Q: The target is a nucleotidyltransferase domain-containing protein from a Candidatus Bathyarchaeota archaeon.

Target sequence: MIEDKLSDAISKLAGKVGLRVNSIVLFGSRGKAEELPWSDVDLLIISEGFSNMKRWDRVRLVLENWDYEKPVEPVCLAPNEVSETNPFIWEVCREGVAVMDDGTFNALRTKCLKYLDENGFQRIKYGYVKRR

Starting nanobody, numbered sequentially along its chain: QVQLQESGGGLVQAGGSLRLSCAASGTDIEYSLAGWYRQAPGKEREFVAAINIVGKAYYADSVKGRFTISRDNAKNTVYLQMNSLKPEDTAVYYCAVKRFRPDPEPRPPYWGQGTQVTVSS

Computed backbone of the complex, before any changes:
Amino acid sequence: MIEDKLSDAISKLAGKVGLRVNSIVLFGSRGKAEELPWSDVDLLIISEGFSNMKRWDRVRLVLENWDYEKPVEPVCLAPNEVSETNPFIWEVCREGVAVMDDGTFNALRTKCLKYLDENGFQRIKYGYVKRR
Amino acid sequence: QVQLQESGGGLVQAGGSLRLSCAASGTDIEYSLAGWYRQAPGKEREFVAAINIVGKAYYADSVKGRFTISRDNAKNTVYLQMNSLKPEDTAVYYCAVKRFRPDPEPRPPYWGQGTQVTVSS
């Protein structure tokens, strides 16, 4: 369950970026233990509009339009840049909460979980291992 | 190799001011979220302030209006101006830097060694 203020900030961001947003996924909310007290908002943002932008410009666009009490750490990808074979995507697919989704993230999650199962990857405490 | 060197700590009377500096090497703060954390004896490390690559600053409620974070990209240095200091601000202050990456890859923050700030009543 996402705090109302955070949900509002994400909705405002989506309205301000001037691009069609396919999905915004909140992840990393499980928090690090006391030894790593870093409390950024972690977002995966998927937009077809990112295809025509350099990757740093995508990050700057999001940072310029973020209005919330905590800083954001965005990962900004076009749909064709998201791969079910990327370990970063595995974590987002398992633990992420879609705040906005036109179906793009849901389809990615389905592919990702199928890929992990079919290729014998198993979740362990500190990552994944492949059965052999 | 990333190194963060804090300086500017010391002893100051309540109501006084200090300016902390964090000089970075091995990474560019221009592309980083940079910030300050502090830890008093027997307490957990807590957030103080951060500044991102577009110049937006974030502050803990306990320091708002008294502390100002800034950076100088040409010197690769982050600053914390601390005004109206209180005994409760006594702590070791740590610089932290986390580079924004446009690619989907986790990056842990880098930490400095800390600089002591002591505010006497």

A: The structures and binding effects here, however plausible, are computed rather than measured.

Q: The first round swaps P104T in the binder's CDR3, where the proline rests against target L77 and F88. Does it help, hurt, or make no difference?

A: It is predicted to help, and becomes the parent. T104 only grazes target V75 and F88, but binder P102 gains a backbone hydrogen bond to target C76, and binder E105 reaches F88. Removing the rigid proline may let the loop settle better.

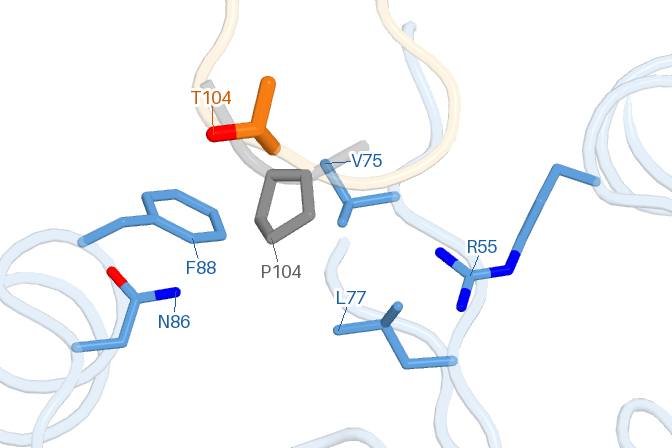
P104T near target R55, V75, L77, N86 and F88, with the old side chain gray, the new one orange and target residues blue. Here and below, any dashes link polar atoms that lie close in one sampled model; the text follows the consensus of the predictions, so the two can differ.

Q: In CDR3, P102 lies on target R55 and W56 and bonds to the C76 backbone, while P106 touches target F27 and E73. Is binding preserved, improved, or reduced following P102V+P106L?

A: Improved, by prediction, so both carry forward. V102 keeps the packing and hydrogen-bonds through its backbone to target R55 instead of C76, while L106 finds no lasting contact. Binder T104 gains a hydrogen bond to target N86, though binder D103 loses its salt bridge with R55. The loop seems to reseat, and neither swap can be credited alone.

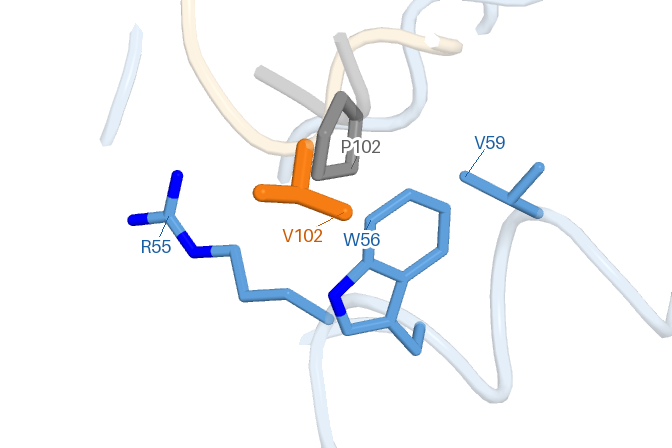
P102V beside target R55, W56 and V59.

Q: CDR3's F100 sits against target W56, V59, L63, E73 and P74, and T104 touches target N86 and F88. Is F100E+T104D expected to enhance or reduce affinity?

A: It is expected to reduce it sharply. E100 touches only W56, while D104 keeps the N86 hydrogen bond and F88 contact. A carboxylate probably suits this greasy patch beside acidic E73 poorly, though either swap could contribute.

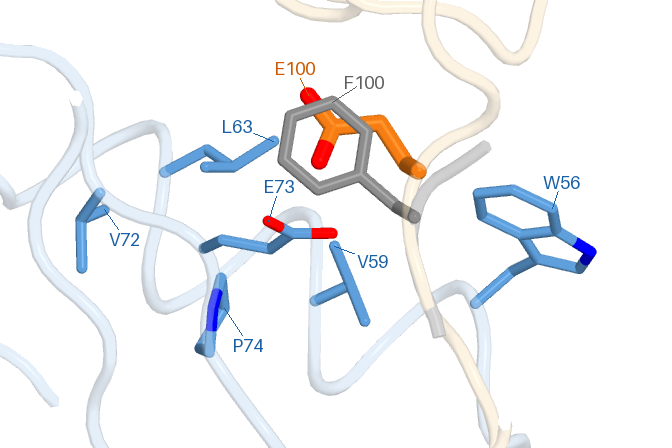
F100E among target W56, V59, L63, E73 and P74.

Q: L33 in CDR1 touches target P71, and Y58 in CDR2 lies along target E69, K70 and P71. What happens when the binder carries L33F+Y58F?

A: Predicted binding deteriorates. F33 adds contact with target L36, but F58 loses E69. The tyrosine hydroxyl may suit that charged loop, or F33 may be too bulky.

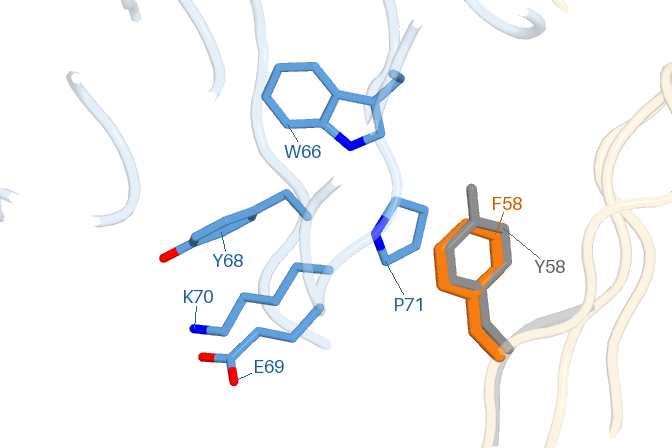
Y58F beside target E69, K70 and P71.

Q: In CDR3, R99 just brushes target W56, and T104 hydrogen-bonds to target N86 while packing against it and F88. Should R99F+T104S be considered a gain-of-binding variant?

A: No, it is predicted to lose a great deal. F99 merely skims target E73. S104 keeps the hydrogen bond but stops packing against N86, and binder L33 leaves target P71. Threonine's methyl may help seat the loop, but these small changes hardly explain so large a drop.

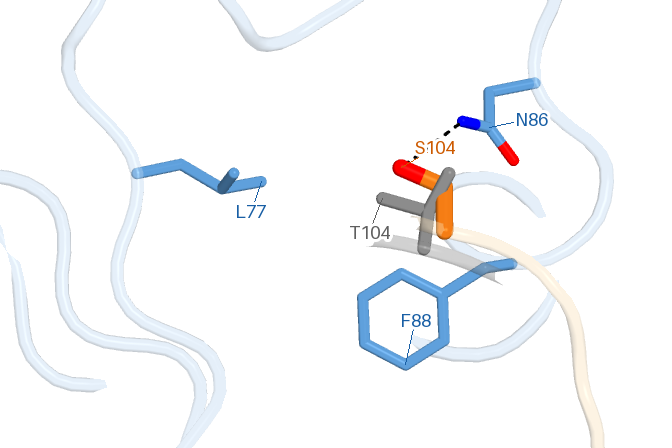
T104S near target L77, N86 and F88.

Q: Binder Y58 covers target E69, K70 and P71, and V102 meets target R55 and W56. How would you rate Y58L+V102I?

A: It hurts in the prediction. I102 keeps valine's contacts, while L58 loses E69, as phenylalanine did. That suggests tyrosine's reach matters, although the larger isoleucine could share the blame.

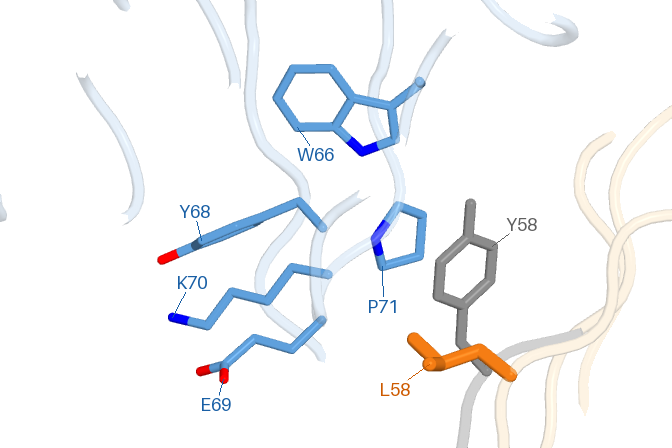
Y58L beside target E69, K70 and P71.

Q: Binder F100 contacts target W56, V59, L63, E73 and P74. Is binding preserved, improved, or reduced following F100W?

A: Greatly reduced, as modelled. W100 keeps the hydrophobic partners but loses E73. Binder K98 also stops packing on E73, and binder L33 on target P71. The larger indole probably nudges its neighbours out of place.

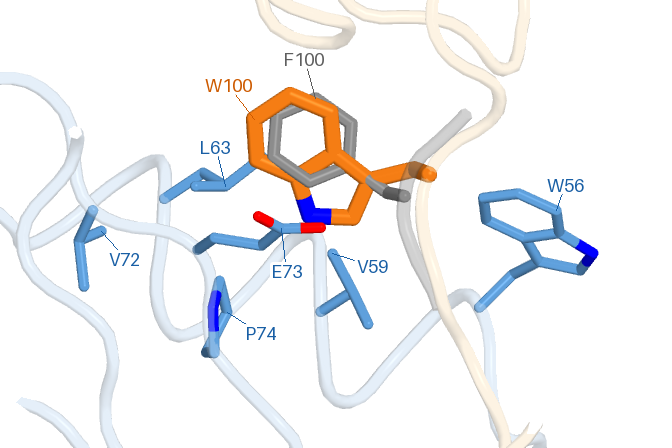
F100W among target W56, V59, L63, E73 and P74.

Q: V54 in CDR2 rests on the target helix at R60, L63 and E64, and D103 in CDR3 hardly reaches target R55 and V75. Is V54F+D103Y expected to enhance or reduce affinity?

A: A large reduction is expected. F54 loses E64. Y103 packs on target R55 and L77, but binder V102 gives up both its packing and its hydrogen bond with R55. The tyrosine may displace that anchor, or the phenylalanine may fit the helix badly.

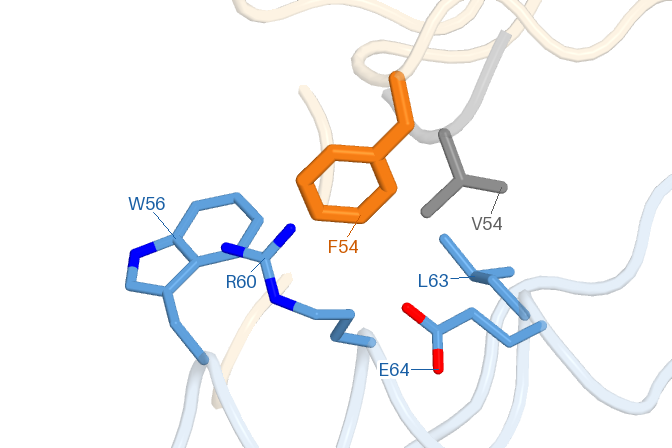
V54F near target R60, L63 and E64.

Q: What happens to binding with Y58R, replacing the binder tyrosine that spans target E69, K70 and P71?

A: It is predicted to deteriorate. R58 holds only P71 and makes no salt bridge with E69. A flexible cation beside K70 seems a poor substitute for a flat ring, and this swap shows the position matters on its own.

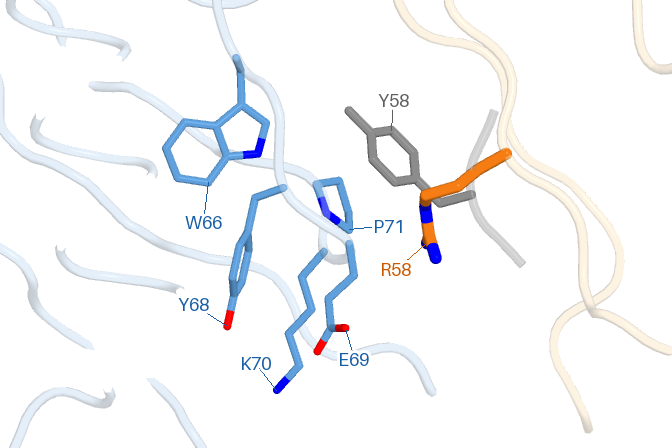
Y58R beside target E69, K70 and P71.

Q: Binder F100 packs against target W56, V59, L63, E73 and P74, while L106 has no stable partner. Should F100Y+L106P be considered a gain-of-binding variant?

A: Yes, it gains predicted binding and becomes the parent. Y100 keeps all of phenylalanine's partners, and the restored P106 has no steady contact. The hydroxyl may suit the patch's polar edge, or proline may stiffen the loop. The contacts don't settle which.

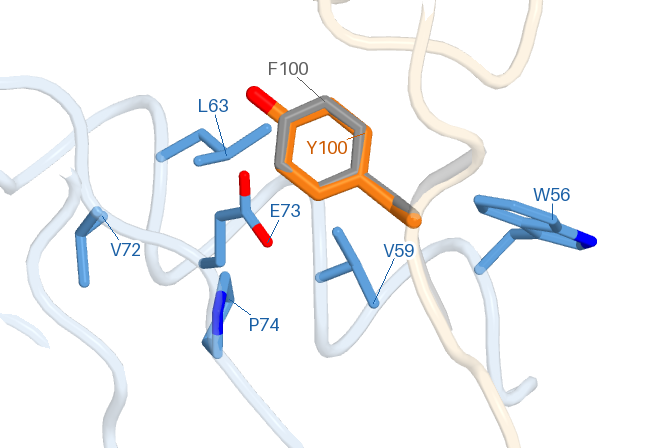
F100Y among target W56, V59, L63, E73 and P74.

Q: I53 in CDR2 touches target W56 and L63, and R99 in CDR3 grazes W56. Does I53M+R99M help, hurt, or make no difference?

A: It is computed to be about neutral, so the parent stays. M53 additionally reaches target V59 and R60, but M99 has no lasting contact and binder R101 leaves target F88. The gains and losses may cancel.

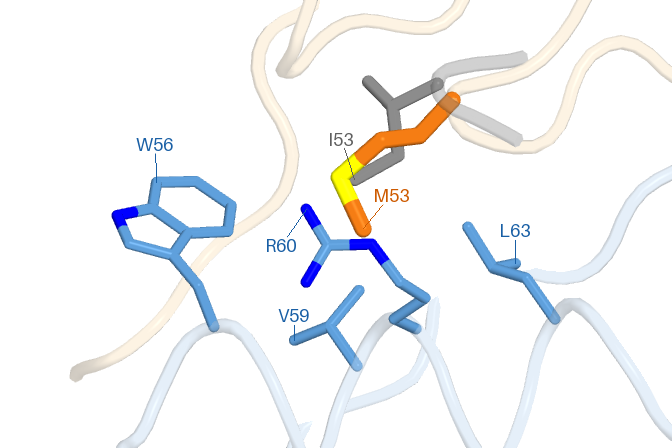
I53M near target W56, V59, R60 and L63.

Q: Binder Y100 lies against target W56, V59, L63, E73 and P74. Is binding preserved, improved, or reduced following Y100P?

A: Predicted binding is reduced. P100 touches only W56, and binder L33 slips off target P71. Proline is nonpolar, but presumably too short to fill the space, and it constrains the backbone.

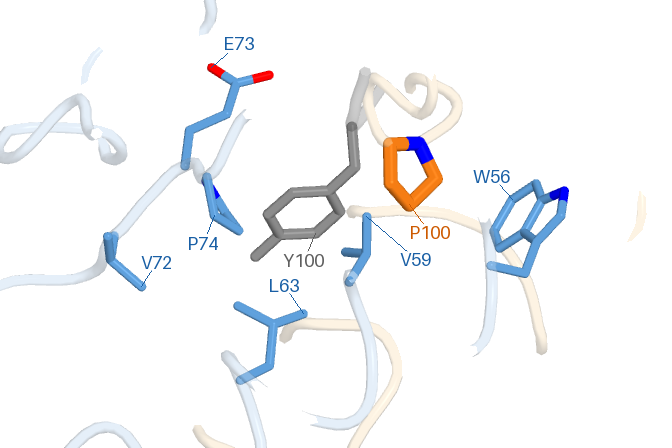
Y100P among target W56, V59, L63, E73 and P74.

Q: R101 in CDR3 packs against target V75 and F88. Is R101G expected to enhance or reduce affinity?

A: It is expected to reduce it. G101 makes only glancing contact with target V59, P74 and V75, and binder T104 stops packing on target N86. Arginine's long side chain probably serves as a packing surface, and glycine may also loosen the loop.

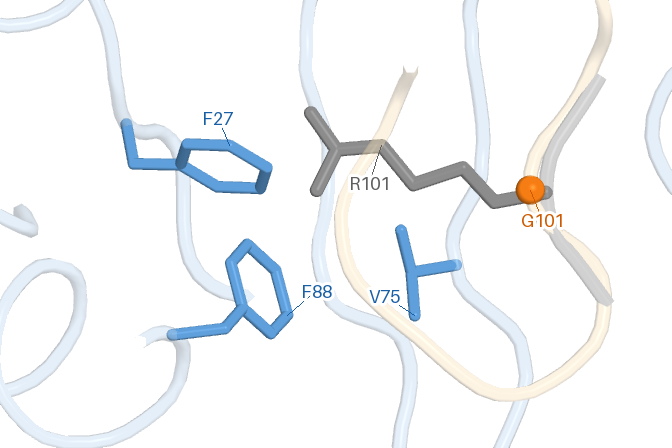
R101G near target F27, V75 and F88.

Q: What happens when the binder carries Y100R, replacing the ring that meets target W56, V59, L63, E73 and P74?

A: Modelled binding deteriorates steeply. R100 retains only W56 and E73. Binder R101 gains a salt bridge with E73 but leaves target F88. As with glutamate, a charged group seems unable to replace a ring on this largely hydrophobic surface.

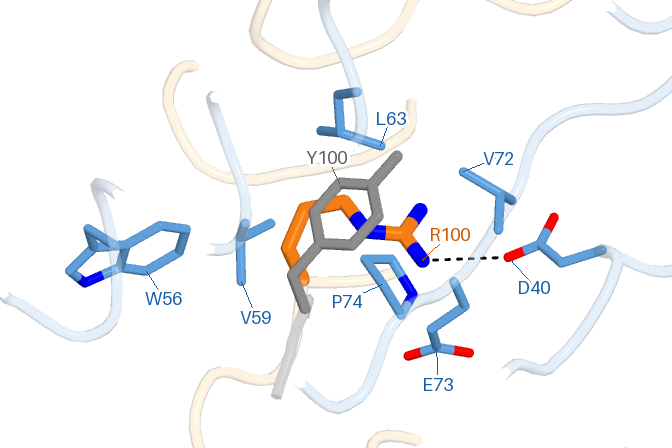
Y100R among target W56, V59, L63, E73 and P74.

Q: In CDR3, K98 packs on target W38 and E73 and forms a salt bridge with E73, while V102 meets target R55 and W56. Should K98Y+V102W be considered a gain-of-binding variant?

A: No, the predicted loss is large. Y98 adds target L36 but trades the salt bridge for a hydrogen bond. W102 keeps valine's contacts, yet binder Y100 loses W56 and binder L33 loses target P71. Lost charge pairing and crowding are both plausible causes.

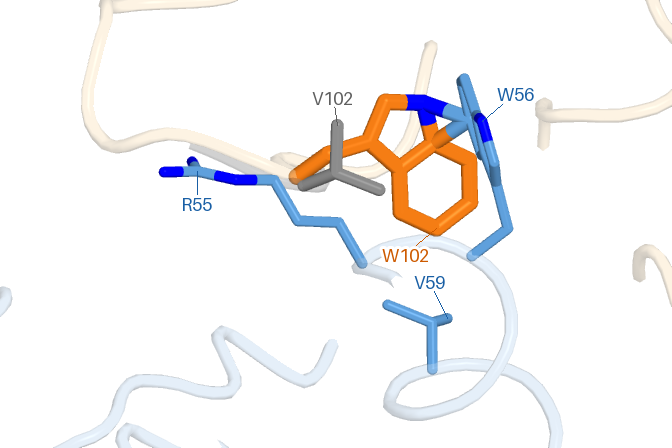
V102W beside target R55, W56 and V59.

Q: Which design comes out best overall?

A: The parent from round ten, carrying F100Y+P102V+P104T, with position 106 back to proline. It is predicted to bind far better than the start, and its interface is modelled with confidence.

Final sequence: QVQLQESGGGLVQAGGSLRLSCAASGTDIEYSLAGWYRQAPGKEREFVAAINIVGKAYYADSVKGRFTISRDNAKNTVYLQMNSLKPEDTAVYYCAVKRYRVDTEPRPPYWGQGTQVTVSS

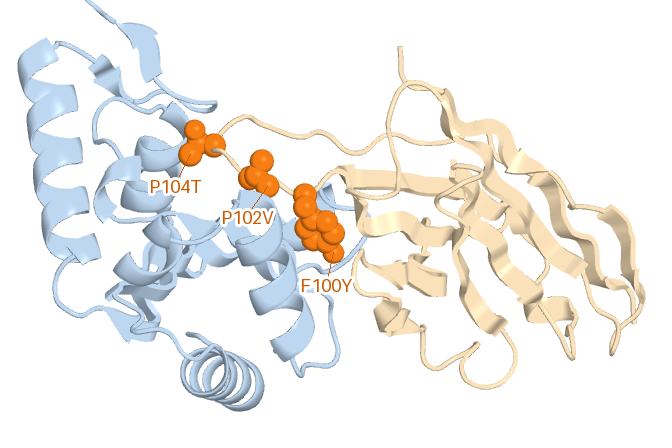
The whole final complex, with the target pale blue, the binder pale orange and side chains that differ from the start as orange spheres.

Q: What does this target want from a binder?

A: The predictions favor tyrosine or phenylalanine at binder position 100, against target W56, V59, L63, E73 and P74. Around it, they favor a long side chain at 101 on target V75 and F88, a compact valine at 102 with its backbone bonded to target R55, and threonine at 104 by target N86. The design with lysine at 98, paired with target E73, is also preferred, though that position and 102 were only changed alongside others.

In CDR2, they favor tyrosine at 58 along target E69 to P71, with aliphatic residues at 53 and 54 on the helix around target L63. Binder Y31 on target W56, L33 on target W38 and P71, the K56 hydrogen bond to the target W66 backbone, and framework Y37, F47 and W111 around target P37 and W38 complete the modelled interface, though their individual contributions are untested.

The predictions argue against charge, proline or tryptophan at 100, glycine at 101 and arginine at 58. Added bulk at 33, 54, 98, 99, 102 or 103 appears in paired swaps that fare worse, so it deserves caution, and a new contact may cost an existing one nearby.